The target is a DUF2237 domain-containing protein from Dikarya.

Target sequence: MSKSLNVFKQPLTLHSTTPLTGYLRTGYCEVPASDFGNHAIAAEVTEEFLDFTAKQGNDLRPIPGMKGGCKWCLCASRWLEAFEARERDPSGEKIVPKVWLSATNEKALGKVRLEDLRAFAVDGKE

Starting nanobody sequence: EVQLVESGGGLVQPGGSLTLSCAASGFTFSLYDMAWYRQAPGKKRELVAGVSPMGDTSYMDSVKGRFTISRDNAKNSVYLQMNSLRAEDTAVYYCAARPHDLPRPEPDYWGQGTLVTVSS

Computed backbone of the complex, before any changes:
């Protein structure tokens, strides 16, 4: 169990061990002081996101097994970049990764607004 | 061949300023977090400041407000502006690179270091 808090100020939940993700490779989206990239967002990437972010200089495909549908702890600024480009990109909203709010570290809120994350959240739709 | 080449070190009086530069080559600069570490004699190497490809920064507490890290992705360069220098800032300063979205406990690449001496 992680000691970090999610965007609801509750214990951070596991995001993925297949692939094993997280800055510390624990499966949790932990954000220690040494994580300058703020890999706080518990994402489910799309093929469109992988193409988009690679064009921005963030090619994730070299990660073994990385493809659309994979869960990954994503840099908050890279998620925001896709979110802000969604209306001008030919693929539209498909470039924006889905998110798991319960697994998203609260430090993401220093960069992105909770309501924007909720628009692409998988959990909490009930 | 990967190279990180630091410059700008030297002798400076307390309260003075220096700008360290690091020129990077041999890897895709935009895929890496860049950082400055320092090591004083008899001490462990410590992280001083870091900057992500997107410009997000982090600083150790003792340098906040005095040091500013920046990068220029077009020039494959990273800089450390050091102001209000103190004797405890005396150390060899190392430029380092580590993958942004494939982070590891240690940086992939290190420079040879540049000496900063703060002495009255």
């Amino acid at each position: 169990m992680s000691k970090s808090l999610n965007v609801f100020k509750q214990p951070l939940t596991l995001h993925s061990t297949t692939p094993l993700t997280g800055y510390l490779r624990t499966g949790y989206c932990e954000v220690p002081a040494s994580d300058f990239g703020n890999h706080a967002i518990a994402a489910e990437v799309t093929e469109e996101f992988l193409d988009f972010t690679a064009k921005q200089g963030n090619d994730l495909r070299p990660i073994p097994g990385m493809k659309g549908g994979c869960k990954w702890c994503l840099c908050a600024s890279r998620w925001l970049e896709a979110f802000e480009a969604r209306e001008r990109d030919p693929s539209g909203e498909k470039i924006v990764p889905k998110v798991w709010l319960s697994a998203t570290n609260e430090k993401a809120l220093g960069k992105v607004r909770l309501e924007d994350l909720r628009a692409f959240a998988v959990d909490g739709k009930e | 061949e990967v190279q990180l080449v630091e410059s700008g070190g030297g002798l400076v009086q307390p309260g003075g300023s220096l700008t360290l530069s690091c020129a990077a080559s041999g890897f895709t600069f935009s895929l890496y977090d860049m950082a400055w570490y320092r090591q004083a004699p008899g001490k462990k190497r410590e992280l001083v400041a870091g900057v992500s490809p997107m410009g997000d920064t982090s600083y150790m507490d003792s340098v906040k407000g005095r040091f500013t890290i920046s990068r220029d992705n077009a020039k494959n360069s990273v800089y450390l502006q050091m102001n209000s220098l103190r004797a405890e800032d005396t150390a060899v300063y190392y430029c380092a690179a580590r993958p942004h979205d494939l982070p590891r406990p240690e940086p992939d690449y290190w420079g040879q270091g540049t000496l900063v001496t703060v002495s009255s």

Every structure and binding outcome here is a prediction drawn from a model of the interface, not a measurement.

The first step mutates Pro99 to Tyr in the binder's CDR3 loop (numbering runs sequentially along each chain). Carrying this mutation, the binder is predicted to bind like its parent, the best design so far. The proline has no lasting contact with the target, and the tyrosine cannot be placed reliably, so neither has an evident role at the interface. The starting design remains the parent.

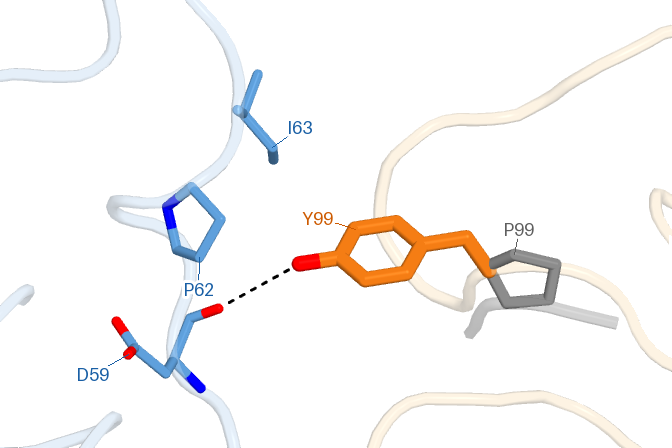
Binder Pro99 to Tyr, with the old side chain in gray, the new one in orange and target Asp59, Pro62 and Ile63 in blue. In every panel, a dashed line is a polar contact in that particular model; a bond that most other predictions lack is treated as absent in the text.

According to the prediction, Gly50 to Gln in CDR2 makes the binder worse at holding the target. The glycine just grazes target Phe36, and the position of the glutamine is uncertain. Because glycine has no side chain, it may leave room for the phenyl ring that a larger residue would crowd. Gly50 stays.

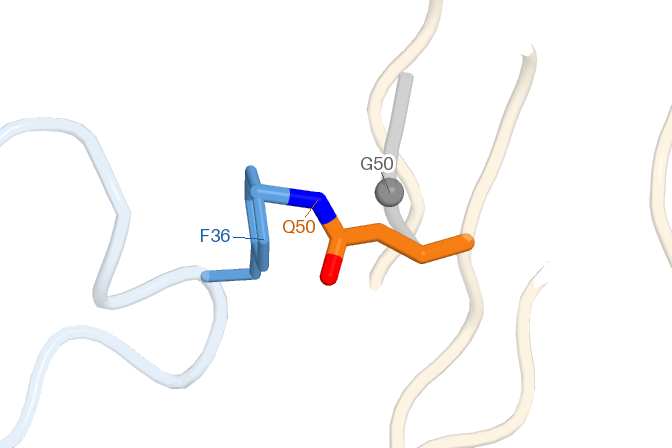
Binder Gly50 to Gln, beside target Phe36.

Judged against the parent, Ser30 to Asn in CDR1 confers no appreciable change in predicted binding. The serine only brushes target Gly57, and the asparagine finds no regular partner. Exchanging small polar residues at the rim of the site appears to matter little, and the parent is kept.

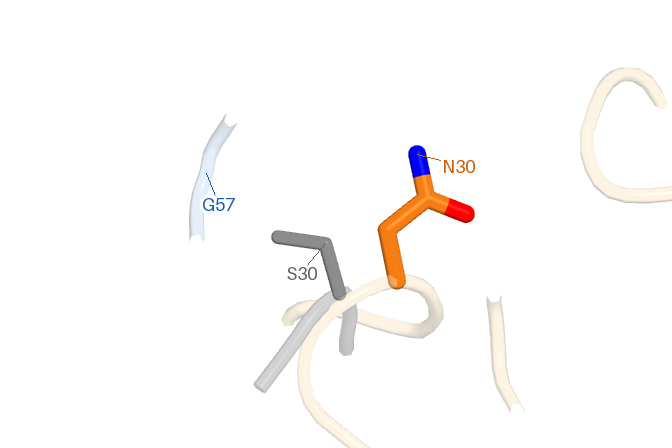
Binder Ser30 to Asn, near target Gly57.

With Arg104 to Lys in CDR3, the binder is expected to bind much as the parent does. The arginine makes no consistent contact, while the lysine, also positively charged, lightly touches target Tyr23. Elsewhere, binder Met54 gains packing against target Glu81. These differences bring no clear benefit, and the mutation is dropped.

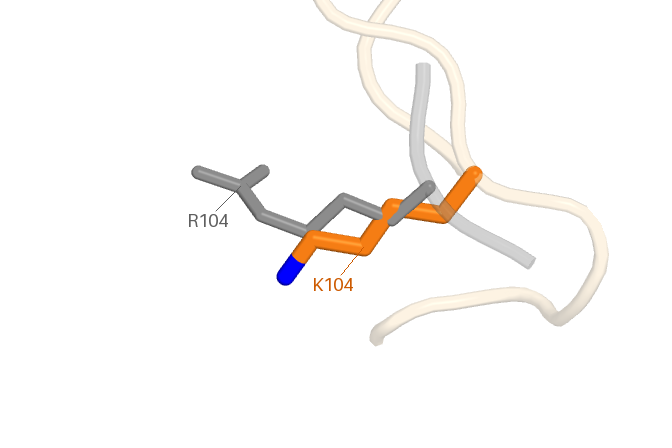
Binder Arg104 to Lys, with no target residue close enough to be drawn.

In the prediction, Ser58 to Trp in CDR2 leaves the binder no better or worse at holding the target. The serine hydrogen-bonds to the backbone of target Ala33 and rests against target Phe36. The tryptophan has no well-defined placement, so the contacts cannot explain why so large a change is tolerated. Ser58 is retained.

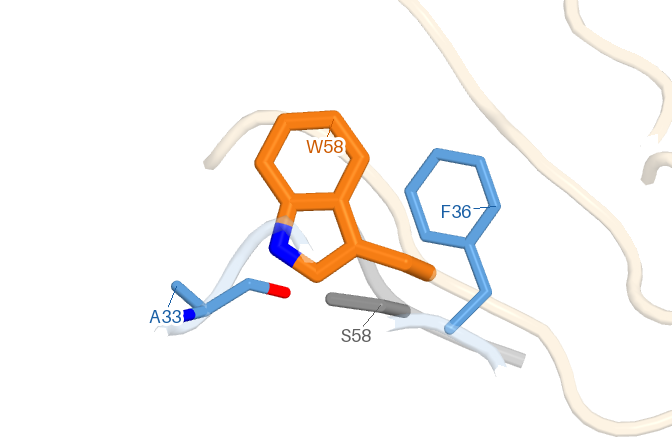
Binder Ser58 to Trp, with target Ala33 and Phe36.

Relative to the parent, Asp56 to Thr in CDR2 diminishes predicted binding. The aspartate forms a hydrogen bond with target Ser77 and a salt bridge with target Lys111. Where the threonine settles is unclear, but a neutral side chain cannot replace the charge pairing, which probably accounts for the loss. The parent keeps Asp56.

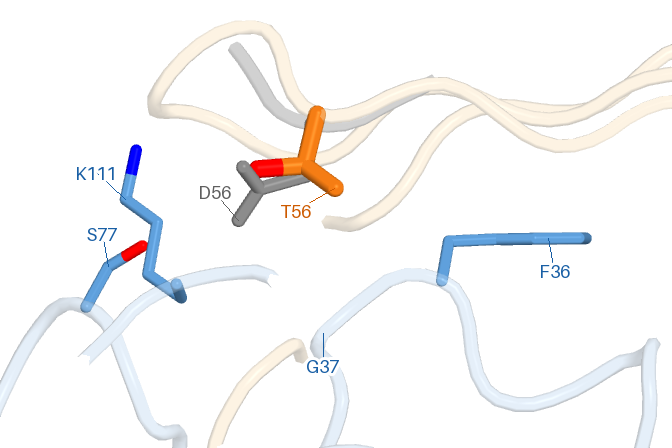
Binder Asp56 to Thr, with target Phe36, Gly37, Ser77 and Lys111.

Carrying Asp101 to Pro in CDR3, the binder is predicted to bind far better than the parent. The aspartate hydrogen-bonds to target His39 and Asn58 and lies against target Leu60, whereas the proline simply packs against Asn58. Other contacts shift as well. Binder His100 trades its packing with target Cys75 for a hydrogen bond to target Arg78, binder Leu31 meets target Gly57, and binder Leu102 reaches target Pro62.

Proline restricts the backbone and may hold the loop in a shape that suits the site. It may also spare the cost of stripping water from a partly buried charge. This variant becomes the parent.

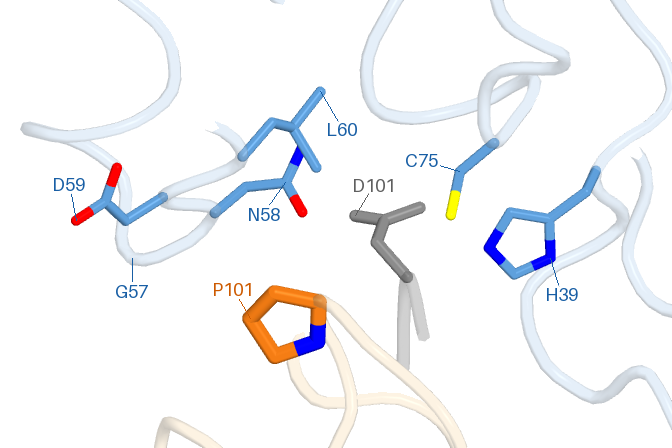
Binder Asp101 to Pro, with target His39, Gly57, Asn58, Asp59, Leu60 and Cys75.

By the prediction, Pro101 to Ile at the same CDR3 position weakens the binder's hold on the target. The isoleucine keeps the contact with target Asn58 and extends to Asp59, Leu60 and Ile63, but the contacts just gained by binder Leu31, His100 and Leu102 disappear. This suggests that the shape of the loop counts for more than the packing of one side chain. Pro101 stays.

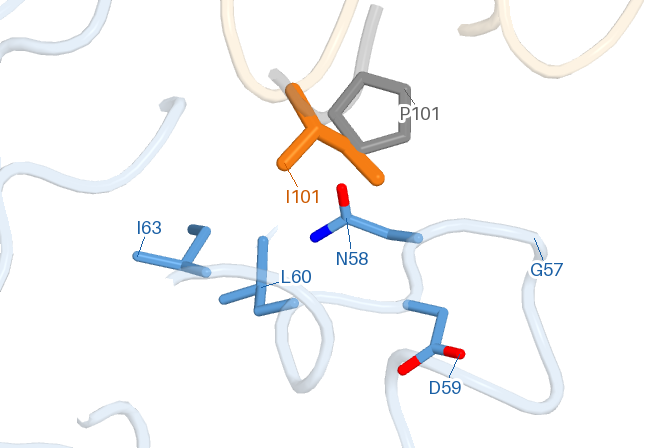
Binder Pro101 to Ile, with target Gly57, Asn58, Asp59, Leu60 and Ile63.

Judged against the current parent, Pro99 to Tyr in CDR3 confers improved predicted binding. Neither residue touches the target consistently, so direct contacts do not explain the gain. The same mutation is neutral in the starting design, which differs only at position 101, so its value may depend on how Pro101 shapes the loop. Tyr99 is carried forward alongside Pro101.

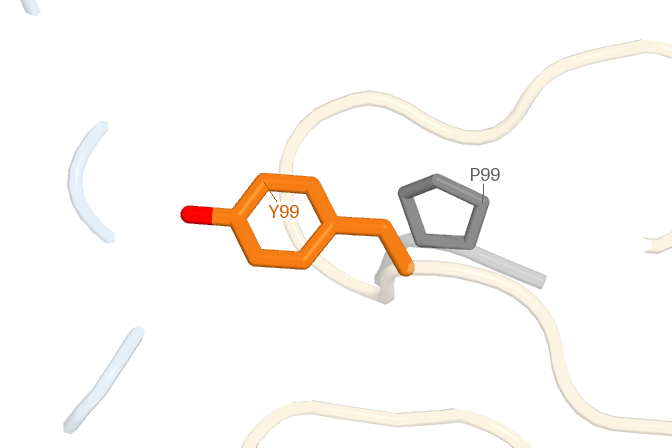
Binder Pro99 to Tyr, with no target residue near enough to appear.

With Pro101 to Val in CDR3, the binder is expected to bind far worse than the parent. The valine leans on target Leu60 and Ile63 in place of the proline's partner, Asn58. Binder Leu31 again parts from target Gly57, and binder His100 loses its hydrogen bond to target Arg78. Like isoleucine, valine offers a branched hydrophobic surface without a ring to restrain the backbone, which supports a conformational role for proline. The parent is unchanged.

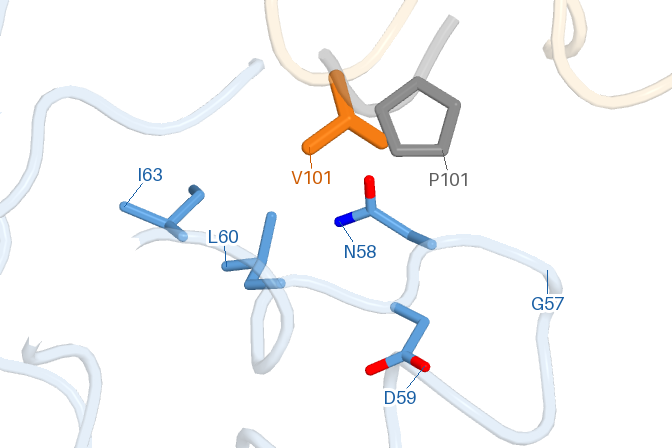
Binder Pro101 to Val, with target Gly57, Asn58, Asp59, Leu60 and Ile63.

According to the prediction, His100 to Ala in CDR3 makes the binder better at holding the target. The histidine hydrogen-bonds to target Arg78, while the alanine has no persistent target contact. Losing a bond does not itself explain an improvement. One possibility is that fitting the bulky, polar ring into the interface costs more than its bond returns. Ala100 joins Tyr99 and Pro101 in the parent.

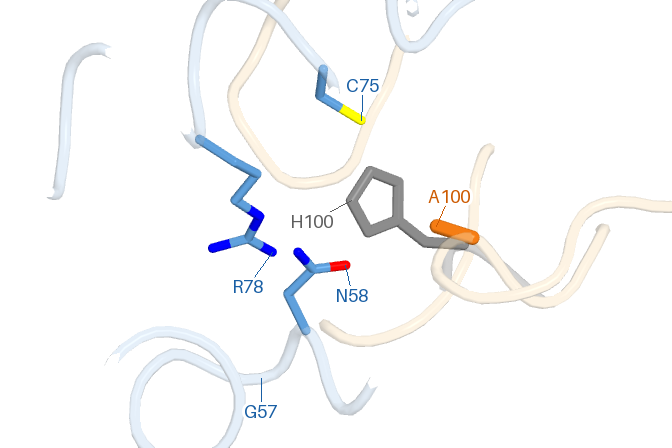
Binder His100 to Ala, with target Gly57, Asn58, Cys75 and Arg78.

Compared with this parent, Ser58 to Tyr in CDR2 confers diminished predicted binding. The serine's hydrogen bond to the backbone of target Ala33 gives way to packing against Ala33 and Phe36. The contacts of CDR3 also change: binder Leu102, Pro103 and Pro105 meet target Trp72, His39 and Tyr23, respectively, while binder Pro101 leaves target Asn58. The binder may therefore sit differently on the site. Bulk alone is a doubtful explanation, since the larger tryptophan is tolerated in the starting design. Ser58 is kept.

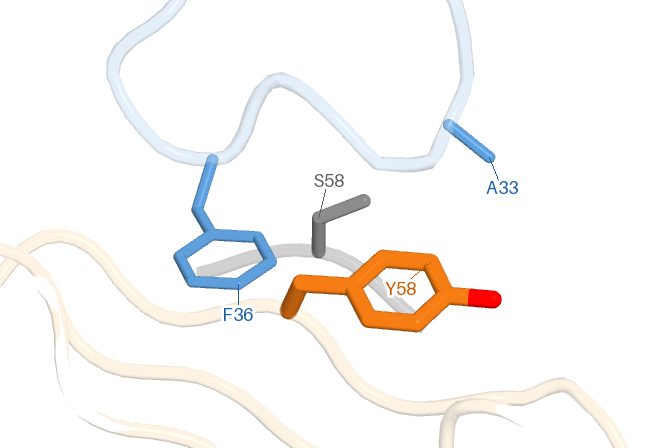
Binder Ser58 to Tyr, with target Ala33 and Phe36.

Carrying Met54 to Tyr in CDR2, the binder is predicted to bind far worse than the parent. The methionine lies along a target helix, touching Ser77, Arg78 and Glu81, whereas the tyrosine reaches only the first two. Binder Ser58 gains contact with target Phe36, but binder Pro101 loses target Asn58, as in the previous step. A flexible methionine probably follows the helix surface more closely than a rigid aromatic ring can. Met54 stays.

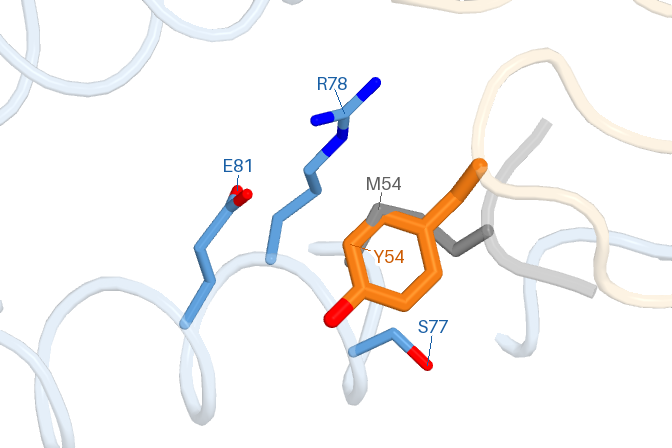
Binder Met54 to Tyr, with target Ser77, Arg78 and Glu81.

In the prediction, Gly50 to Tyr in CDR2 makes the binder much worse at holding the target. The glycine's glancing contact is with target Phe36, and the tyrosine cannot be located with confidence. Together with the glutamine result, this suggests that there is little room beside Phe36, although no clash is established. The parent retains Gly50.

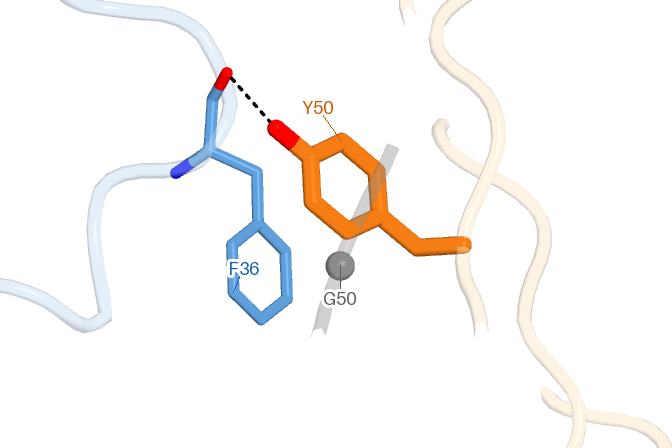
Binder Gly50 to Tyr, beside target Phe36.

Judged against the parent, Pro103 to Lys in CDR3 confers greatly diminished predicted binding. The proline rests on target Tyr23. The lysine keeps that contact, adds target His39 and Trp72, and hydrogen-bonds to the backbone of target Cys73. Meanwhile, binder Ser58 gains packing with target Phe36, and binder Arg98 loses its packing with target Tyr23. The new contacts may be outweighed by a looser loop, a partly buried charge or the disturbance of Arg98. The mutation is dropped.

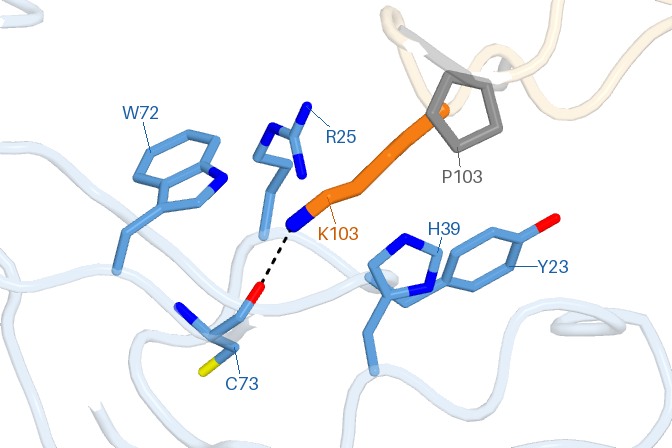
Binder Pro103 to Lys, with target Tyr23, Arg25, His39, Trp72 and Cys73.

The best design of the series carries Pro99 to Tyr, His100 to Ala and Asp101 to Pro. It is predicted to bind far better than the starting design, and its interface is modeled with confidence.

Final nanobody sequence: EVQLVESGGGLVQPGGSLTLSCAASGFTFSLYDMAWYRQAPGKKRELVAGVSPMGDTSYMDSVKGRFTISRDNAKNSVYLQMNSLRAEDTAVYYCAARYAPLPRPEPDYWGQGTLVTVSS

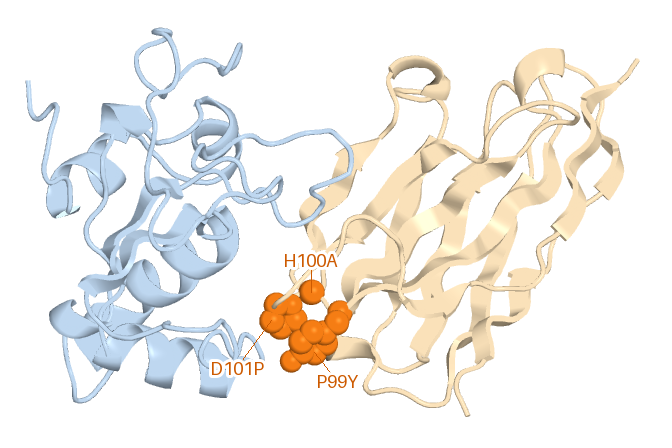
The final complex, with the target in pale blue, the binder in pale orange and the mutated side chains Tyr99, Ala100 and Pro101 as orange spheres.

Against this target, the predictions favor a binder that surrounds target Phe36 without crowding it. Binder Asp33, Ala35, Leu47 and Arg98 pack against that residue, and glycine is preferred to glutamine or tyrosine at nearby position 50. Arg98 also hydrogen-bonds to target Tyr23 and the backbone of target Ser34, while the small, polar binder Ser58 bonds to the backbone of target Ala33. On the helical part of the site, the favored residues are a flexible, nonpolar Met54 against target Ser77, Arg78 and Glu81, and a negatively charged Asp56 paired with target Lys111.

In CDR3, the predictions favor proline at position 101 against target Asn58 and at position 103 against target Tyr23, with the hydrophobic Leu102 between them meeting target Ile63. With Pro101 in place, tyrosine at 99 and then alanine at 100 help, apparently indirectly. The predictions argue against large side chains at 50, tyrosine at 54 or 58, removing the charge at 56, and replacing either proline, even when the replacement touches more of the target.